Mutating a minibinder against a MarR family regulator

The target was a DNA-binding MarR family transcriptional regulator from Hyphomicrobiales.

Target sequence: MSAVSAPEPAYRLDEQVGFVLRQVQQRHTGIFAAAFGDDMTPTQWSALVRLAEAGECSQNHLGRLIATDVATIKGIADRLIRRGLVETRADPADRRRLLLRLTEAGHDAYRTRAATALDVSSETLAPLSKTEQATLLRLLDRLR

Starting binder sequence: SDEAYVERLASRSAEEFRALVERNAGPSLEKLREALPPGASPEEIYAAAKERYGDFALFIFFLFDAYLLALRGSGKEERRRRAREYFRRFRQ

Co-folded model of the target and the binder:
Amino acid sequence: MSAVSAPEPAYRLDEQVGFVLRQVQQRHTGIFAAAFGDDMTPTQWSALVRLAEAGECSQNHLGRLIATDVATIKGIADRLIRRGLVETRADPADRRRLLLRLTEAGHDAYRTRAATALDVSSETLAPLSKTEQATLLRLLDRLR
Amino acid sequence: SDEAYVERLASRSAEEFRALVERNAGPSLEKLREALPPGASPEEIYAAAKERYGDFALFIFFLFDAYLLALRGSGKEERRRRAREYFRRFRQ
Repeated sequence: MSAVSAPEPAYRLDEQVGFVLRQVQQRHTGIFAAAFGDDMTPTQWSALVRLAEAGECSQNHLGRLIATDVATIKGIADRLIRRGLVETRADPADRRRLLLRLTEAGHDAYRTRAATALDVSSETLAPLSKTEQATLLRLLDRLR
Repeated sequence: SDEAYVERLASRSAEEFRALVERNAGPSLEKLREALPPGASPEEIYAAAKERYGDFALFIFFLFDAYLLALRGSGKEERRRRAREYFRRFRQ
């Protein structure tokens, strides 16, 4: 009786893009947490960056800029306000709407933590050559 | 503007500035320092910052230089003067 190898599975999880992307995202999240500690999450950082770029915007618009839902963006904004990094003011064009913007402390956090955030990206991509990194980002952009 | 913001930041006491930088950028500035030889010129430091941090290079270079000055006990006026010099020198 000869030894028979197990048949090759018809569905290979390690070849499924969703599974692979989740593992890569876990790598990134771990590196981000090691660099930022309990300071903030990637989505909180994304919110700070988008506010720095836009200057000011509504909470729902910010949610769209960082690709998160209404409930999640409210939680993010509330935490950044409690930390004194973000403040609100009434929208002069629509008094029922609040606009978010960075405080002085928020601008400090953005500018002084930007190097840390760039180092997180570099470490996440470090197994790849510079050419491979550029290709990866270009290909991922085509999927968005 | 970025220059006006940097000048306000540099106007803090040396202790406040040092604490802010260490808290927010310390590990990144240390990595930049480790990549440089002793006695690196301002141009060499800026070039290393540019390679590592791209469009943030001038701001990171300012933080790096001002942080080193704060460690030596330099006053805020010296940090502000050097910030203005380096913004003019490297933004061209």

All structures and outcomes were computed rather than measured, with each effect judged by comparing predicted interfaces.

1. When the starting binder underwent Y5W, L20Y and R52I, its complex was predicted to form more readily. W5 still lay against target D108 and R111, but its hydrogen bond moved from D108 to target T112. Whereas L20 had grazed D108, Y20 gave T112 both packing and a hydrogen bond. R52I removed a salt bridge to target D119, but binder K31 formed one instead. Binder R8 likewise replaced R12 at D108. Better coverage of T112 may have helped, although binder N24 lost its hydrogen bond there. This variant became the parent.

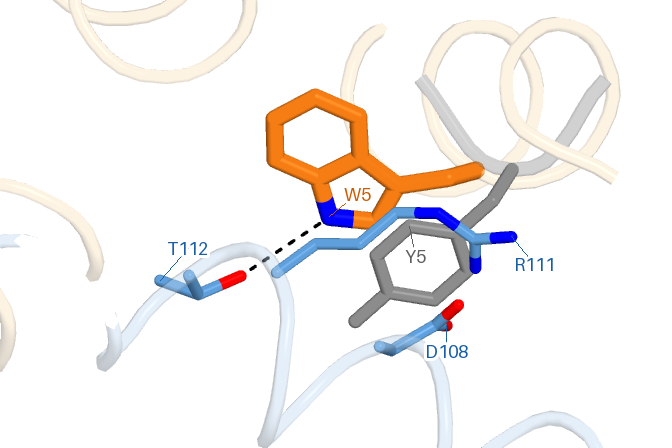
Y5W near target D108, R111 and T112, with the overlaid old side chain gray, the new one orange and target residues blue. Dashes in these pictures mark polar contacts in a single prediction; the description keeps to bonds found in a majority of the models.

2. The F56V, I60V and L68E variant outperformed the parent in predicted binding. F56 had spanned target Y110, A114 and L118, whereas the smaller V56 kept only A114. V60 drew back from target A115, and position 68 made no lasting contact before or after. Binder F59 now reached Y110, suggesting that less bulk let neighboring side chains settle better. All three mutations were carried forward.

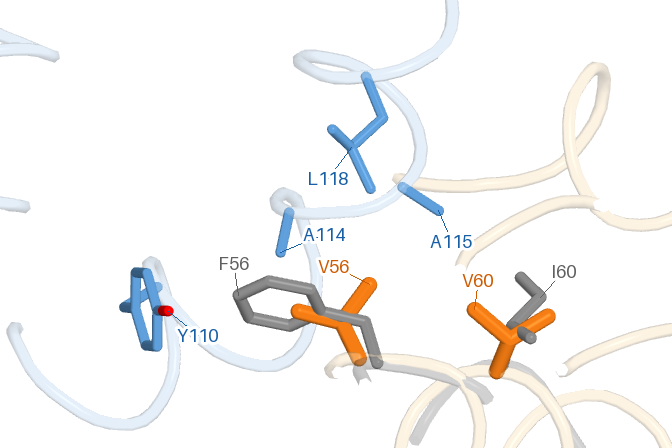
F56V and I60V beside target Y110, A114, A115 and L118.

3. Computed scoring placed the S1K, R8Y and Y20N variant below the parent. Position 1 lost its backbone hydrogen bond to target R111. The neutral Y8 rested against target D108 but could not replace arginine's salt bridge, and the short N20 scarcely reached target T112. Any of these losses could have contributed, and the parent was retained.

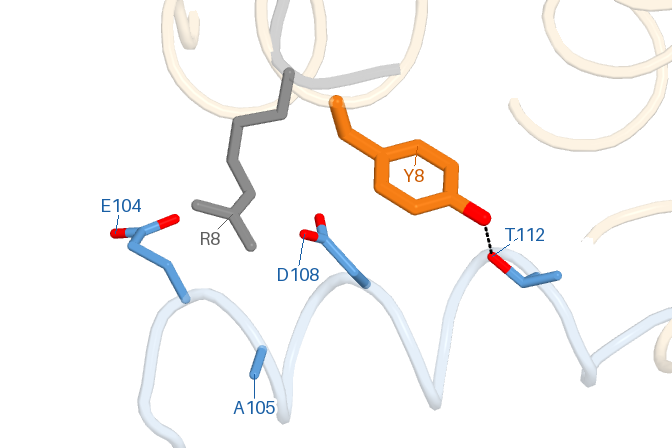
R8Y with target E104, A105, D108 and T112.

4. With R8P, Y20N and F59Y, predicted affinity sank below the parent's, so the variant was dropped. Y59 kept phenylalanine's contacts, but N20 again gave up the hydrogen bond to target T112. P8 lost the salt bridge to target D108, although binder R12 supplied another. Proline may have disturbed the first helix, since binder S1 and D2 lost their bonds to target R111 and W5 left D108.

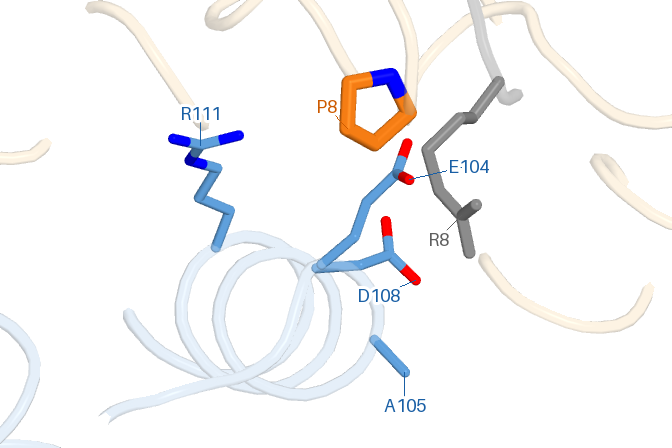
R8P with target E104, A105, D108 and R111.

5. When the parent underwent W5Q and V56Q, the complex was predicted to form less readily. Q5 hydrogen-bonded to target D108 and the backbone of target H107, while Q56 extended to target L118. However, the bonds from binder S1 to target R111 and from binder Y20 to target T112 disappeared. The new contacts perhaps could not make up for these and for tryptophan's broad ring. Neither mutation was kept.

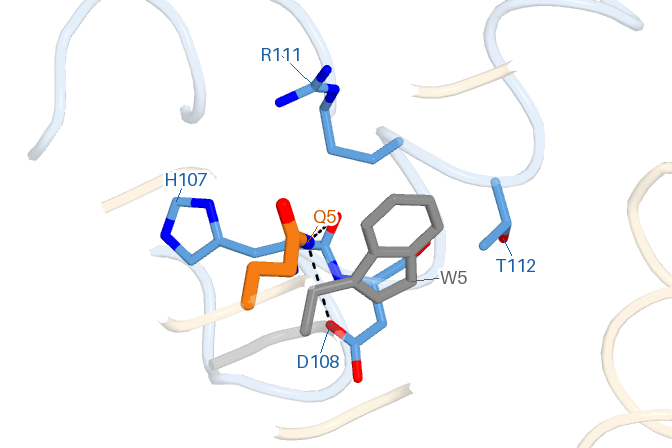
W5Q among target H107, D108, R111 and T112.

6. The S1T, R8T and Y53F variant greatly underperformed the parent in predicted binding and was discarded. It could not be placed reliably on the target, so only the old contacts offered clues. Threonine lacked the charge with which R8 had paired with target D108, and phenylalanine lacked the hydroxyl that Y53 had offered target D119.

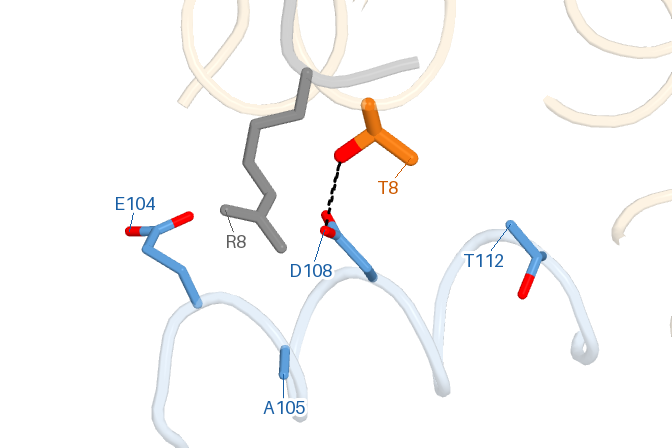
R8T near target E104, A105, D108 and T112.

7. Computed scoring put the N24F, F59A and L63V variant far below the parent, which stayed in place. No dependable binding arrangement emerged. N24 had hydrogen-bonded to target R113 and T116, while F59 had covered target Y110 and R111 and L63 had touched target T112. Adding a bulky ring at a polar site while shrinking two hydrophobic side chains plausibly spoiled the fit.

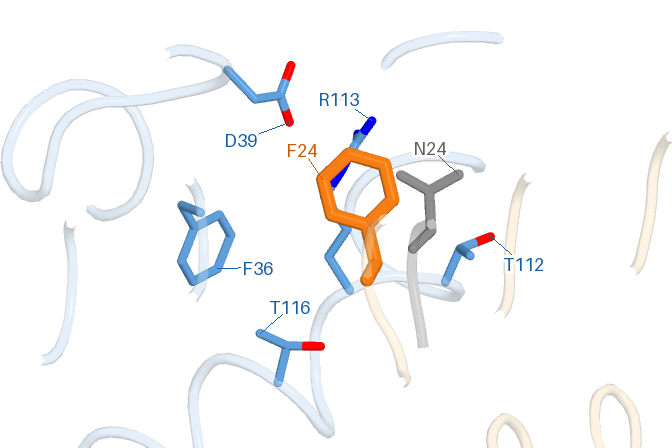
N24F overlaid on the parent's pose, near target T112, R113 and T116.

8. With A25V and F64Y, predicted affinity rose above the parent's. A25 had brushed target T112 and T116, and valine added only a light touch on target A115. Position 64 had no persistent target contact with either ring, and binder Y20 lost its hydrogen bond to T112. The contacts did not explain the gain. This variant became the parent.

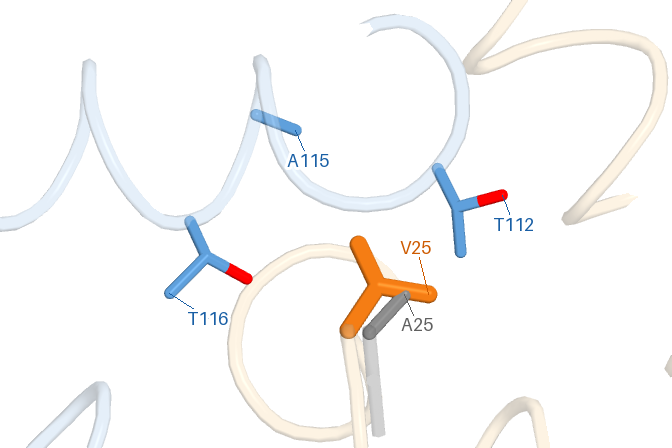
A25V beside target T112, A115 and T116.

9. When the parent underwent R8L, Y20F and S28D, the complex was predicted to form far less readily, and the mutations were rejected. The variant's placement was uncertain. Leucine could not reproduce the salt bridges from R8 to target E104 and D108, and F20 lacked a hydroxyl beside target T112. S28 had hydrogen-bonded to target D119, so aspartate there may have brought two negative charges together.

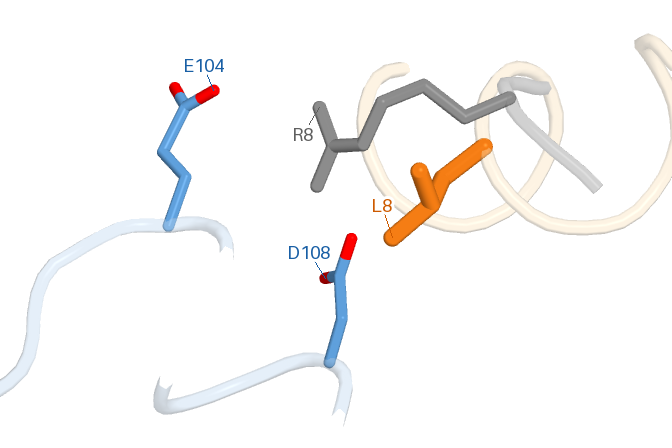
R8L overlaid on the parent's pose, near target E104 and D108.

10. Predicted binding of the N24R and L63V variant fell far short of the parent's, and no trustworthy complex emerged. The compact N24 had nestled against target T112 and R113, where a long, positive arginine might have been crowded or repelled. Valine may also have been too short to preserve the contact between L63 and T112. The parent was retained.

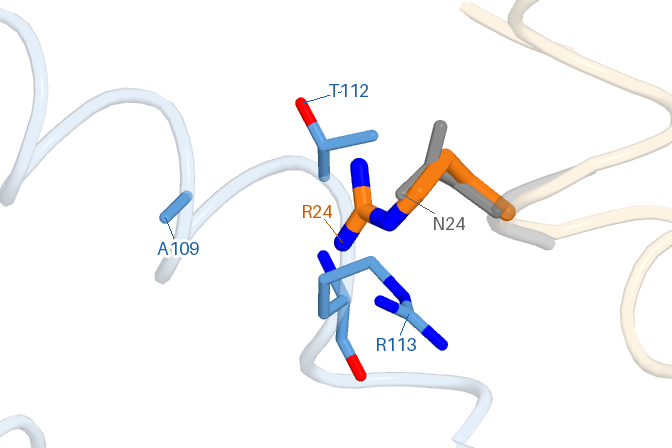
N24R overlaid on the parent's pose, near target A109, T112 and R113.

11. Computed scoring placed the I52R and L58P variant above the parent. Unlike isoleucine, the restored R52 reached target D119, taking over the salt bridge from binder K31. Binder Y20 also regained its hydrogen bond to target T112. Position 58 made no stable target contact either way, so any effect of proline was presumably indirect. Arginine could not be given sole credit, especially as variant 1 had improved while losing it. Both mutations were carried forward.

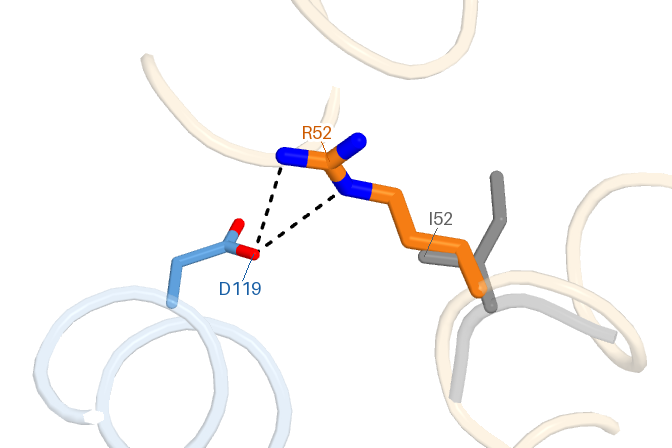
I52R with target D119.

12. With D2R, W5Y and Y53F, predicted affinity dropped far below the parent's, and the variant was set aside. Its contacts could not be assigned with confidence. D2R reversed a charge that had paired with target R111, W5Y reduced the ring lying against target D108 and R111, and Y53F again removed the hydroxyl facing target D119. Both ends of the interface may therefore have suffered.

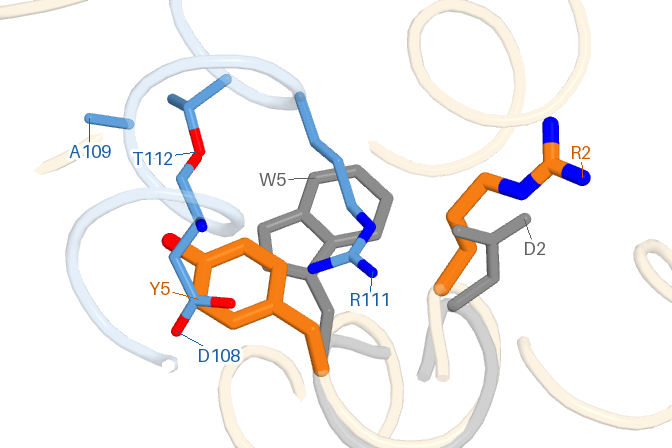
W5Y and D2R overlaid on the parent's pose, near target D108, R111 and T112.

13. When the parent underwent W5D, R8N and Y53K, the complex was predicted to form far less readily, with no reliable geometry. The first two mutations put an acid beside target D108 and removed the positive partner of that residue and target E104. Lysine might have paired with target D119, but lacked the ring that Y53 had laid over target A115 and L118. None was kept.

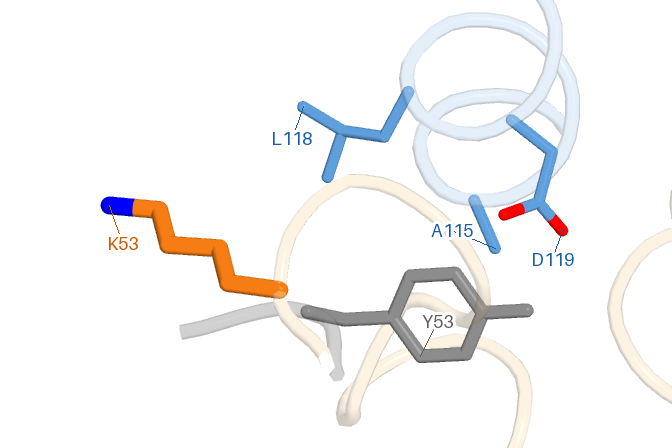
Y53K overlaid on the parent's pose, near target A115, L118 and D119.

14. The N24S, K31E and Y53L variant trailed the parent by a wide margin in predicted binding and was discarded. Its position on the target was unresolved. Serine may have been too small to fill the place of N24 against target T112 and R113. Near target D119, K31E introduced a like charge and Y53L removed a hydrogen bond donor.

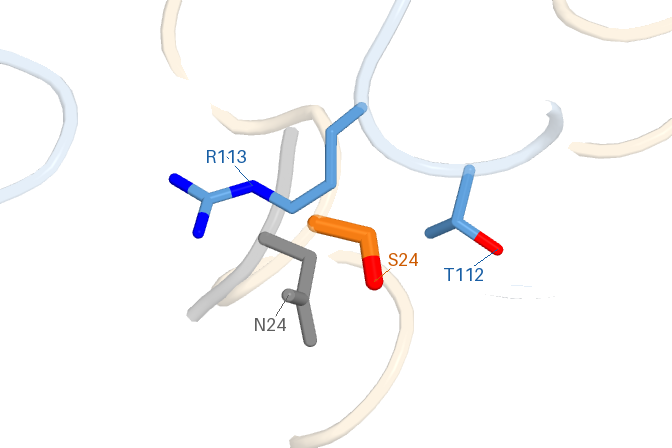
N24S overlaid on the parent's pose, near target T112 and R113.

15. Computed scoring put the D2R and W5Y variant far below the parent, even with Y53 intact. Y5 reproduced tryptophan's packing against target D108 and R111 and its hydrogen bond to target T112. In contrast, R2 lost the salt bridge to R111, and binder N24 lost a backbone hydrogen bond to target R113. Charge reversal was thus the likelier cause, although it was not tested alone. The parent was retained.

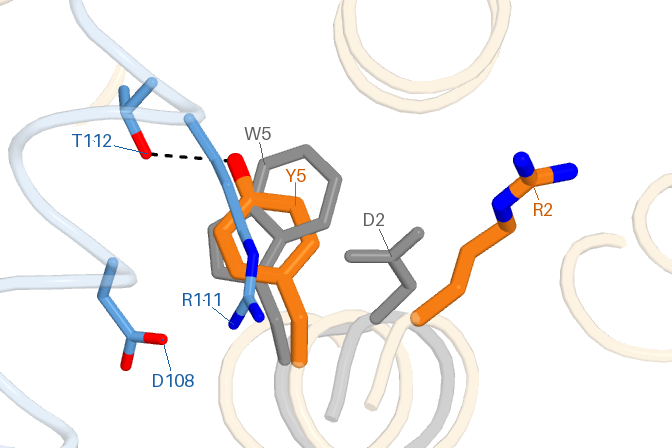
W5Y and D2R with target D108, R111 and T112.

16. With W5Y, L9F and Y53Q, predicted affinity sank far below the parent's, and these mutations were also rejected. No binding mode could be trusted. L9 had only skimmed target T112, so phenylalanine may have crowded that spot beside the altered ring at position 5. Glutamine could still form hydrogen bonds, but probably could not match the packing of Y53 against target A115 and L118.

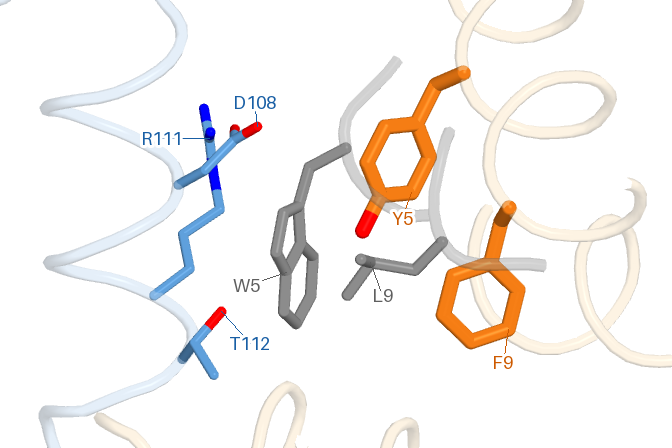
W5Y and L9F overlaid on the parent's pose, near target D108, R111 and T112.

Variant 11 was the best overall, with a confidently modelled interface and predicted binding far better than at the start. It carried Y5W, L20Y, A25V, F56V, L58P, I60V, F64Y and L68E.

Final binder sequence: SDEAWVERLASRSAEEFRAYVERNVGPSLEKLREALPPGASPEEIYAAAKERYGDVAPFVFFLYDAYELALRGSGKEERRRRAREYFRRFRQ

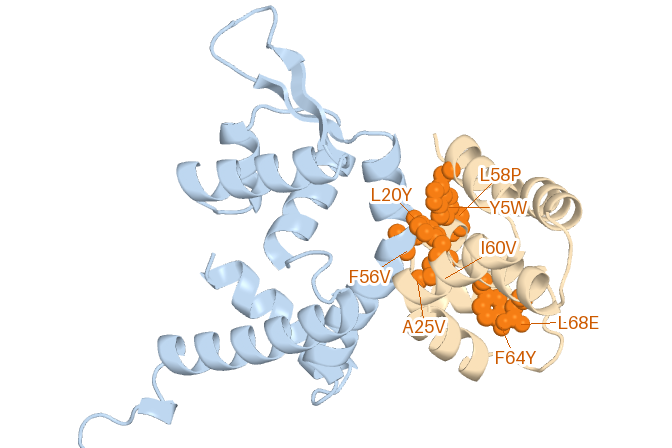
The final complex, with the target pale blue, the binder pale orange and side chains that differ from the start as orange spheres.

The predictions favored a binder that matched the charges along the target's helical surface from E104 to D119. This meant an acid at binder position 2 for target R111, arginine at 8 for target E104 and D108, and hydroxyls at 28 and 53 with a nearby positive residue for target D119. Packing came from tryptophan at 5 and phenylalanine at 59 against target R111, tyrosine at 20, asparagine at 24 and leucine at 63 around target T112, and tyrosine at 53 across target A115 and L118. Valines sufficed at 56 and 60, opposite the target's alanines.

The predictions disfavored placing like charges opposite the target's charged residues, shrinking the aromatics at binder positions 5, 20 and 59, shortening L63, and replacing R8, N24 or Y53. Because mutations always came in groups, these preferences for individual positions remained inferences.